Editing a minibinder against a Xylophilus phasin domain-containing protein

The target is a phasin domain-containing protein from Xylophilus.

Target sequence: MDARNPDEAWVSRQEFLEWKALIDRNNQLQNRAWEQSTALAQRLATQLQATEYAVHAMLQVAPDLESVADSYLTSMDKVADILPEHAAERYRDAFQAMHAMMLAEINRRMVRCRD

Starting binder: NEIDDFLKANGLSDEQIKKAKEIAKESIKALNKIAKENGGKVDEKDAKKVLKKYSDFFKGLSKRQKIAILFMVGFFPEVSIKIFALFKRVIMSQ

Predicted complex (target, then binder):
């Protein structure tokens, strides 16, 4: 039978309340950090959308779609030279999203030009 | 399928589209295997070796057709920007 000194093994009611207040404060700090991170992510997503719109607008007035496509391919060649080898796989999804946007815009322009 | 329509609009026949897709699939797989075996590294020499057997196919194509095929290559889920750049360098030199 394990006999313990009550003063040695147990937290007082006041120590428990102080410990709870520290946990509650820590939770409040974590919630504020999460809210700040979420707000930053939303701001970055909005900036990305505005950038995509600007690219779409520029492509609509581009005079020569073959030159645009060739310049895009050349730019991607330069990006590939700069990226570290270990980053190339992380960049894969972003590359494919950008590639899809370029194709869709070039396709839209080509259909209009044939009419 | 939007990619097929894009390739046709740029002057590729159905047979050329089918062949280009087969070449891309096989070549991307081969280059990814080389990269995996070499710690993520693959270079233009590797890409030339892999694509050499298809050079007659690409030599028969215009610049516009090659660009269209490169856009199709970029849609393969296994292609990284580094492998895409290698395709661009080798195909455009044909």
């Amino acid at each position: 039978m394990d006999a313990r000194n009550p003063d040695e093994a147990w937290v007082s009611r006041q120590e428990f309340l102080e410990w709870k207040a520290l946990i509650d404060r820590n939770n409040q700090l974590q919630n504020r950090a999460w809210e700040q991170s979420t707000a930053l992510a939303q701001r970055l997503a909005t900036q990305l959308q505005a950038t995509e719109y600007a690219v779409h607008a520029m492509l609509q007035v581009a005079p020569d779609l073959e030159s645009v496509a060739d310049s895009y391919l050349t730019s991607m060649d330069k990006v590939a030279d700069i990226l570290p080898e270990h980053a190339a796989e992380r960049y894969r999804d972003a590359f494919q999203a950008m590639h899809a946007m370029m194709l869709a815009e070039i396709n839209r322009r080509m259909v209009r030009c044939r009419d | 399928n939007e990619i097929d329509d894009f390739l046709k609009a740029n002057g590729l026949s159905d047979e050329q589209i089918k062949k280009a897709k087969e070449i891309a699939k096989e070549s991307i797989k081969a280059l990814n295997k080389i990269a995996k075996e070499n710690g993520g590294k693959v270079d233009e020499k590797d890409a030339k070796k892999v694509l050499k057997k298809y050079s007659d196919f690409f030599k028969g194509l215009s610049k516009r057709q090659k660009i269209a095929i490169l856009f199709m290559v970029g849609f393969f889920p296994e292609v990284s920007i580094k492998i895409f750049a290698l395709f661009k360098r080798v195909i455009m030199s044909q």

All structures and effects on binding here are computational predictions, not measurements.

Step 1 combined V79A, in a binder loop, with I81A, in its sixth helix, and was predicted to reduce affinity. Binder V79 had only grazed the target, whereas I81 had rested against target V79, Y91 and F95. The double alanine variant could not be placed reliably. Stripping a branched side chain from that hydrophobic patch is a plausible cause, but the two edits were not separated.

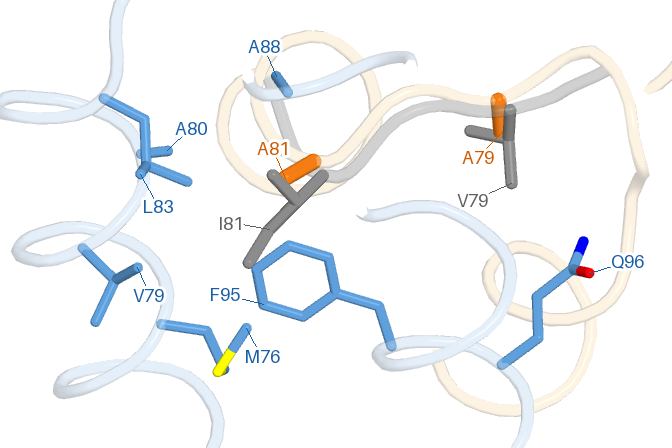
Binder I81A and V79A near target M76, V79, F95 and Q96, with old side chains gray, new ones orange and target residues blue. Throughout, dashed lines are the polar contacts of just the one model drawn; the text follows the consensus of the predictions, so the two can differ.

Step 2 tried F71K in the fifth helix, and the predicted verdict was a loss. The phenylalanine had sat among target A69, Y72, H99, M102, L103 and I106, with a backbone hydrogen bond to H99. Lysine gave no trustworthy binding mode, probably because so nonpolar a site offers little compensation for burying a charge.

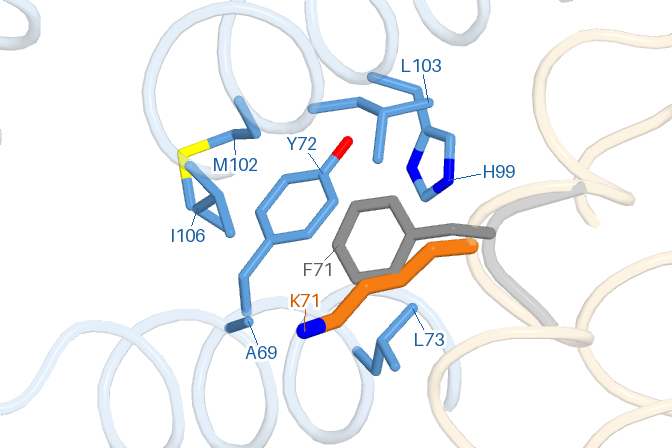
Binder F71K among target Y72, H99, L103 and I106.

Step 3 paired F71L with K88L, and modelled binding was weaker. Leucine keeps position 71 hydrophobic but lacks the broad ring, while at 88, in the sixth helix, it cannot replace lysine's salt bridge to target D77. Again the complex was too uncertain to interpret, and either edit could be responsible.

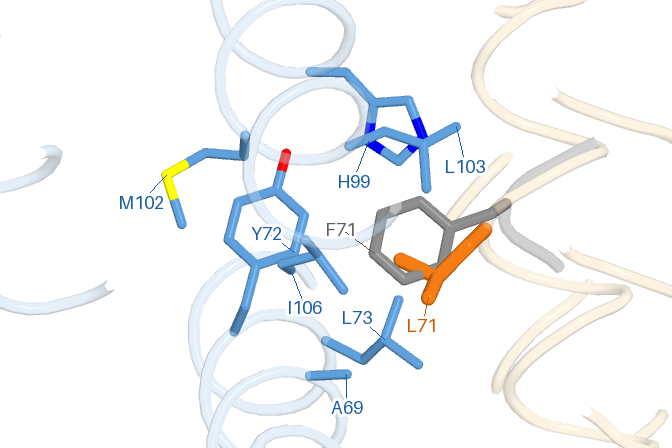
Binder F71L beside target A69, Y72, M102 and L103.

Following K63H in step 4, the binder was expected to bind about as strongly as before. The lysine, in the fifth helix, had formed a salt bridge with target D70. Histidine hydrogen-bonded to that aspartate instead and also touched target E66, so one polar interaction seems to have stood in for another. The starting design remained the incumbent, meaning the best so far.

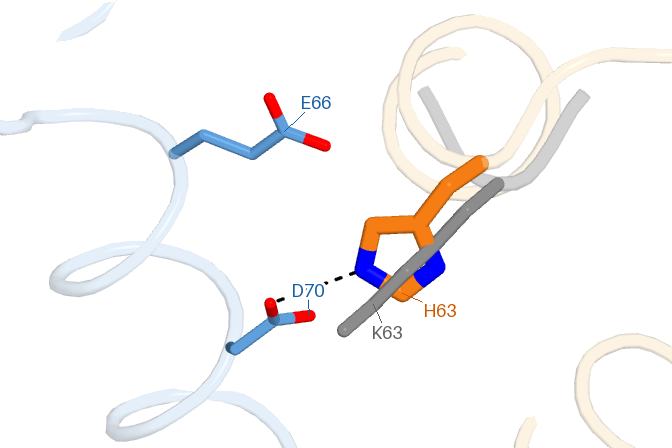
Binder K63H next to target E66 and D70.

Step 5, F75L, gave a much improved binder by prediction. This fifth-helix phenylalanine had lain against target H99, A100 and L103, and leucine kept H99 and L103. Elsewhere, binder I67 reached target D70, A85 reached target D77, and V79 gained a backbone hydrogen bond to target Q96. My inference is that a less bulky side chain let the surrounding surfaces settle together. F75L was carried forward.

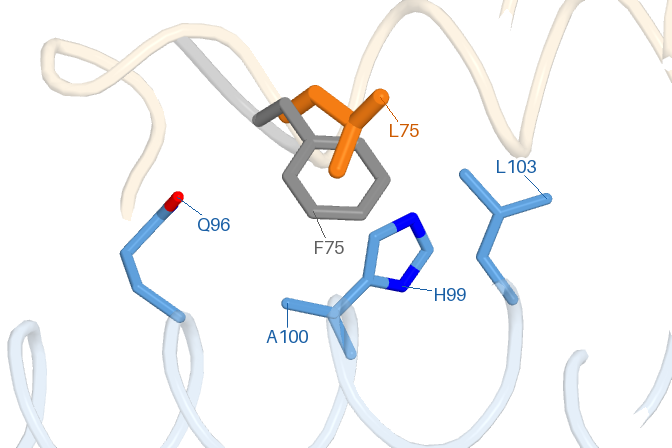
Binder F75L facing target H99, A100 and L103.

In step 6, F71T badly compromised computed affinity. Of the phenylalanine's many partners, threonine retained only target L103, and neighboring binder L70 and I67 lost their contacts with target L73 and D70, respectively. A short, partly polar side chain apparently leaves too much of this site unfilled.

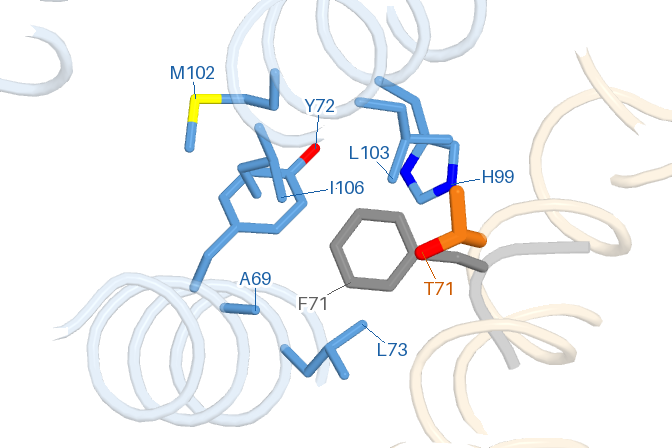
Binder F71T surrounded by target A69, Y72, H99, L103 and I106.

Step 7 made the loop edit V79Y, classed as affinity-reducing in the prediction. Valine's backbone hydrogen bond to target Q96 gave way to tyrosine packing against F95 and Q96. Meanwhile binder F84 lost target M76 and F95, and binder F6 lost M110. The ring may have won its own contacts by disturbing the fit elsewhere.

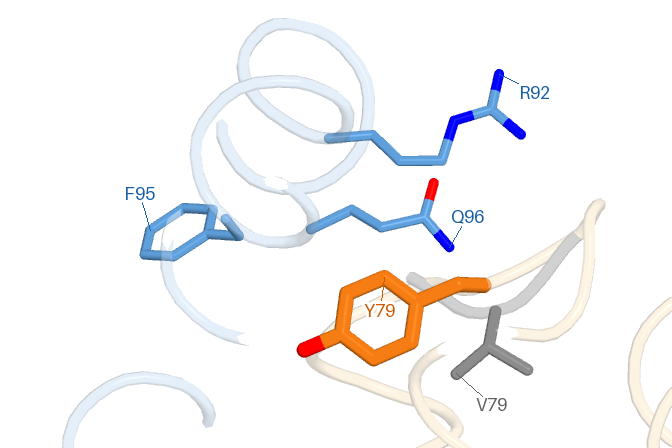
Binder V79Y near target R92, F95 and Q96.

Step 8 was F84L, in the sixth helix, and the computed verdict was a gain. Phenylalanine had touched target L73, M76, F95 and H99, while leucine touched only F95. However, binder I81 now reached target M76, S80 reached R92 and L75 reached A100. As at 75, trimming an aromatic may have made room for other residues to approach. The incumbent now carried F75L and F84L.

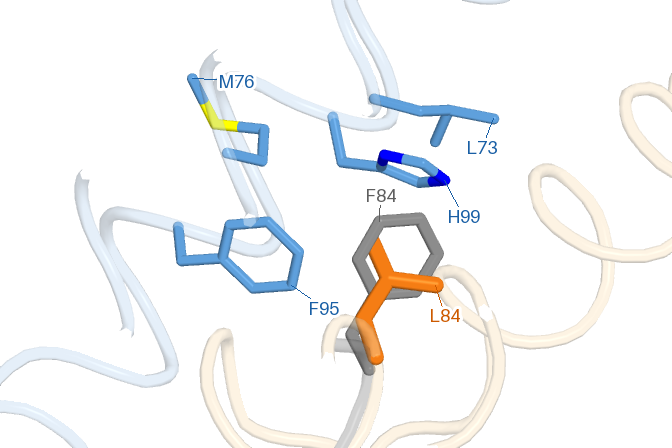
Binder F84L among target L73, M76, F95 and H99.

Predicted binding after L75V, step 9, was about the same. Leucine had nestled against target H99, A100 and L103, whereas valine merely brushed Q96, H99 and L103. This suggests that avoiding bulk at 75 matters more than making close contact. Leucine stayed.

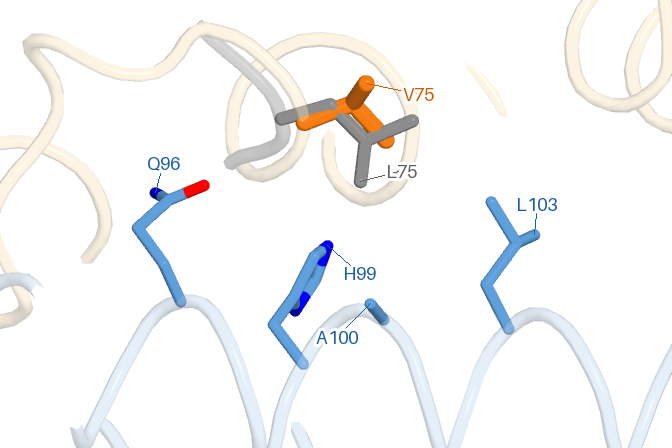
Binder L75V opposite target Q96, H99, A100 and L103.

With F6Y in the first helix and P77W in a loop, the step 10 binder was predicted to bind far more weakly. Tyrosine kept the phenylalanine's contacts with target L103, N107 and M110. At 77, the backbone hydrogen bond moved from target R92 to Q96, and nearby binder G74 lost its own to Q96. Swapping a rigid proline for tryptophan could have reshaped the loop, though F6Y cannot be cleared.

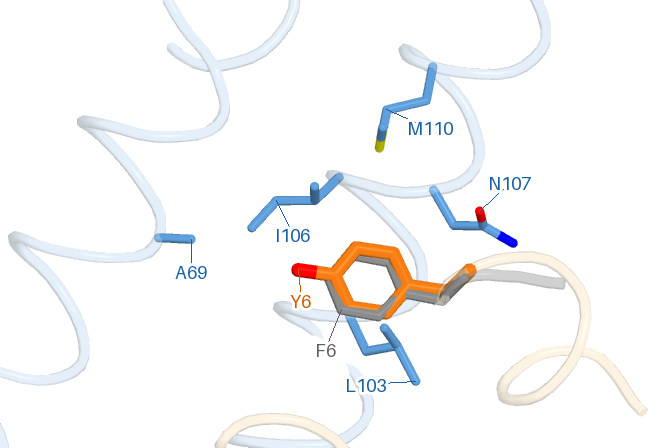
Binder F6Y alongside target L103, N107 and M110.

Step 11, E2W, produced an impaired binder in the model. The glutamate, near the start of the first helix, had touched target A104 and made a backbone hydrogen bond to N107. Tryptophan gave up both and leaned on target L103, which binder I3 stopped touching. The large ring seems to have displaced useful contacts.

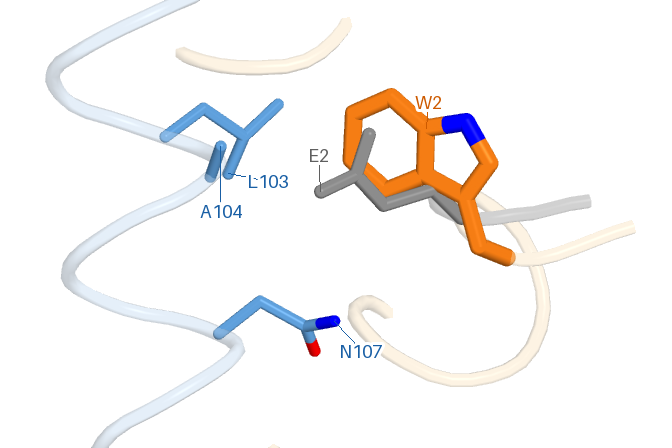
Binder E2W near target L103, A104 and N107.

In step 12, P77Y sharply compromised predicted affinity. Proline had made a backbone hydrogen bond to target R92, and with tyrosine no dependable arrangement emerged. Since this was a lone edit, it strengthens the suspicion that the loop needs proline's constraint, or at least cannot take a large aromatic here.

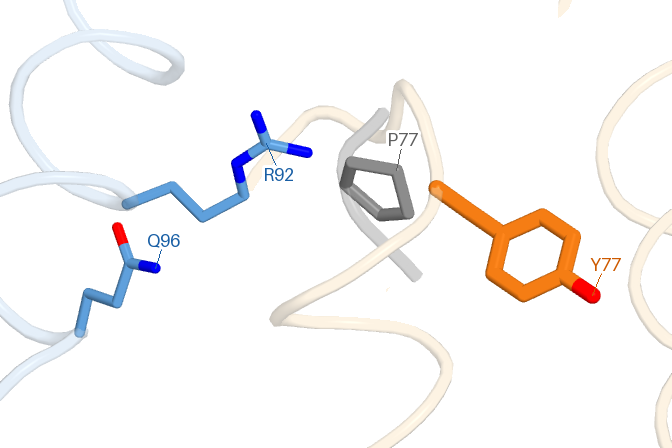
Binder P77Y by target R92 and Q96.

Step 13 tested F71Y, computed to be strongly affinity-reducing. Tyrosine kept all of phenylalanine's partners, target A69, Y72, L73, H99, L103 and I106, so the local contacts do not explain the drop. Farther away, binder E2 lost target A104 and N107, and S80 lost R92. One possibility is that the added hydroxyl is costly to accommodate in a snug, greasy site.

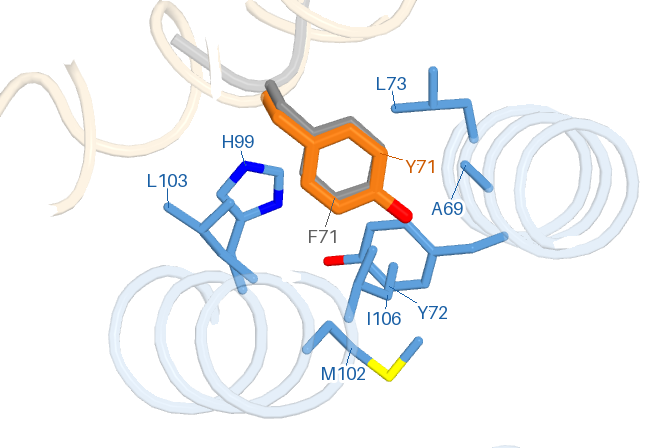
Binder F71Y amid target A69, Y72, L73, H99, L103 and I106.

For A9Q in step 14, the predicted verdict was neutral. This first-helix alanine had been just within reach of target M110. Glutamine extended toward N107, M110 and V111 but engaged none of them closely. There appeared to be room for a longer side chain, though this polar one added nothing, and it was not kept.

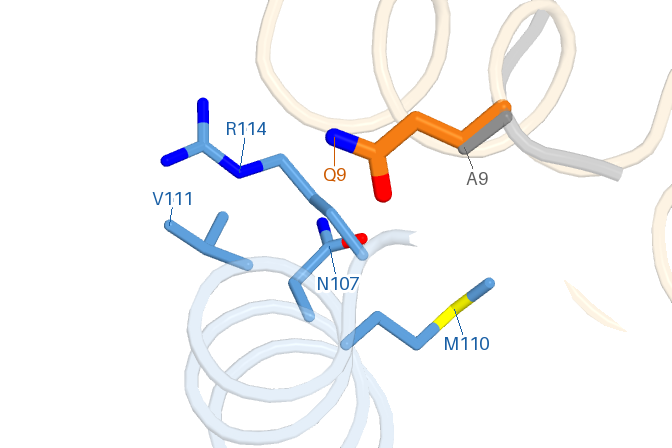
Binder A9Q facing target N107, M110 and V111.

Step 15 combined F71Y with A85H, and expected binding was far weaker. Binder A85, in the sixth helix, had rested against target D77, and F71 had occupied its hydrophobic site. No convincing complex was found for the pair. F71Y had already been very damaging alone, so this says little about histidine at 85.

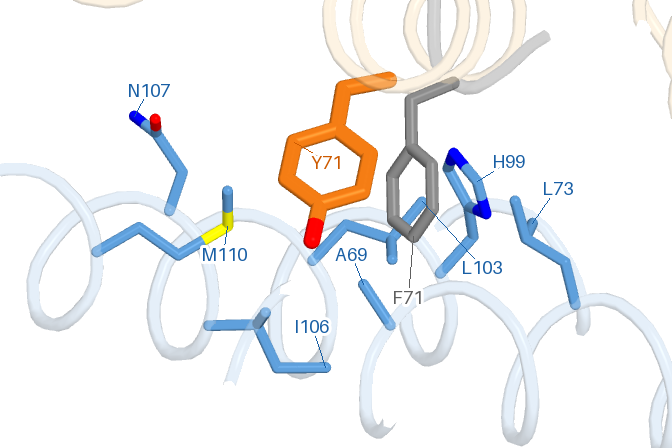
Binder F71Y with target A69, L73, H99, L103 and I106.

Following I67F and I81E in step 16, the binder was predicted to hold the target much more weakly. I67, in the fifth helix, had contacted target A69, D70 and L73, while I81 had sat among target M76, V79, A80 and F95. The variant's placement was unreliable. A carboxylate is a poor chemical match for that second patch, but crowding from the new ring at 67 could also have contributed.

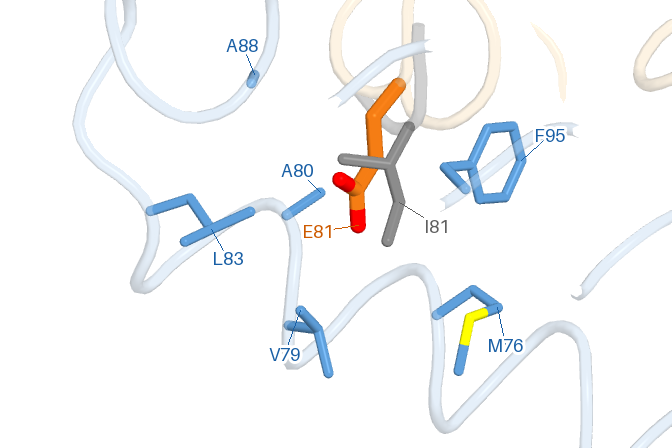
Binder I81E, with the variant laid onto the earlier design's pose, near target M76, V79, A80 and F95.

Step 17, K82Q with K88I, yielded a severely impaired binder by computation. In the sixth helix, K82 had hydrogen-bonded to the backbone of target A80 and L83 and lain against E85 and A88, whereas glutamine made only glancing contact. Isoleucine at 88 kept target L73 but lost the salt bridge to D77. Both edits removed positive charge facing an acidic stretch, and their shares of the loss are unknown.

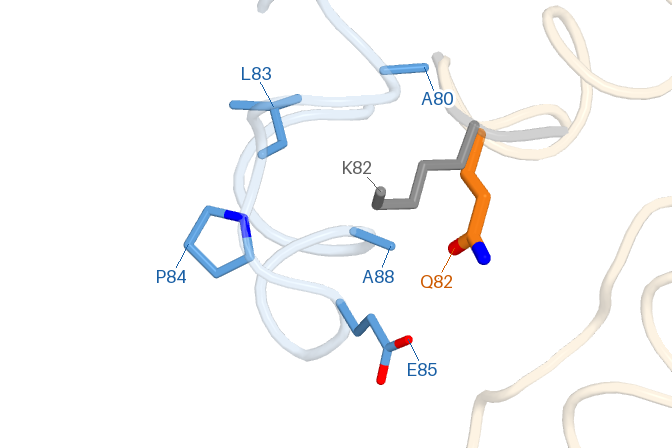
Binder K82Q beside target A80, L83, E85 and A88.

In step 18, L75I plus A85H greatly compromised modelled affinity. Isoleucine only skimmed target Q96, H99 and L103, where leucine had fitted closely. Histidine kept alanine's contact with target D77, added a hydrogen bond to it and reached A80, while binder K63 and I67 lost target D70 and L73, respectively. Valine had been tolerated at 75 with similarly light contact, which casts some suspicion on the histidine, but neither edit was tested alone.

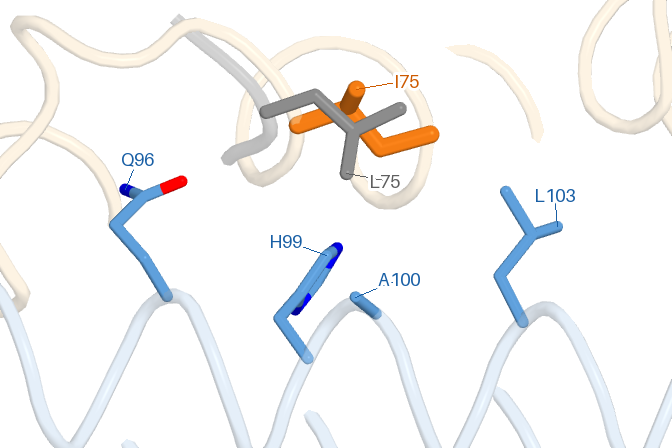
Binder L75I near target Q96, H99, A100 and L103.

Step 19 joined F6H and A9L in the first helix and was predicted to enhance affinity. Histidine kept target L103 and N107, traded M110 for I106, and added a hydrogen bond to N107. Leucine packed against target N107, M110 and V111, where alanine had hardly reached. Binder F71 lost its contacts with target H99, while L84 picked that residue up. The pair plausibly matches a polar group to the asparagine and a hydrophobic one to the methionine and valine, though neither edit can take sole credit. Both were kept.

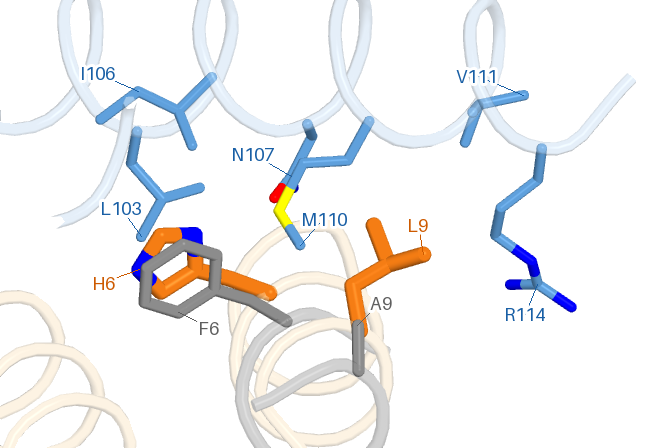
Binder F6H and A9L along target L103, I106, N107, M110 and V111.

The best design overall carried F6H, A9L, F75L and F84L. It was predicted to bind far better than the starting binder, with a confidently modelled interface.

Final binder: NEIDDHLKLNGLSDEQIKKAKEIAKESIKALNKIAKENGGKVDEKDAKKVLKKYSDFFKGLSKRQKIAILFMVGLFPEVSIKILALFKRVIMSQ

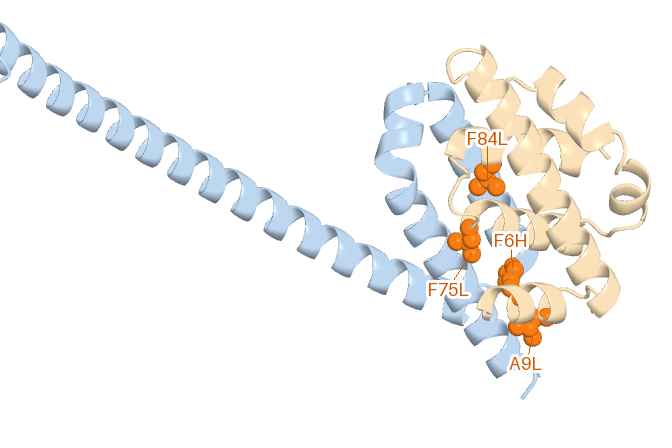
The final complex, with the target pale blue, the binder pale orange and side chains that differ from the start shown as orange spheres.

For this target, the predictions favor two hydrophobic anchors: binder F71 among target A69, Y72, L73, M102, L103 and I106, and binder I81 against target M76, V79, A80 and F95. The case for phenylalanine at 71 is firmer, since lysine, threonine and even tyrosine each hurt alone, while I81 was only changed in pairs. Around these anchors, smaller aliphatic side chains were preferred to phenylalanine: leucine or valine at 75, and leucine at 84.

At the edges, the predictions favor binder H6 and L9 together against target N107, M110 and V111, and either lysine or histidine at 63 facing target D70. Binder K82, K88 and R89 suit the acidic stretch from target D77 to E85, although the lysines were only changed alongside other edits and R89 was untested. The loop is best left with P77 and V79 and its backbone hydrogen bonds to target R92 and Q96. Avoid polar groups at 71, large aromatics at 2, 77 and 79, and probably charge at 81.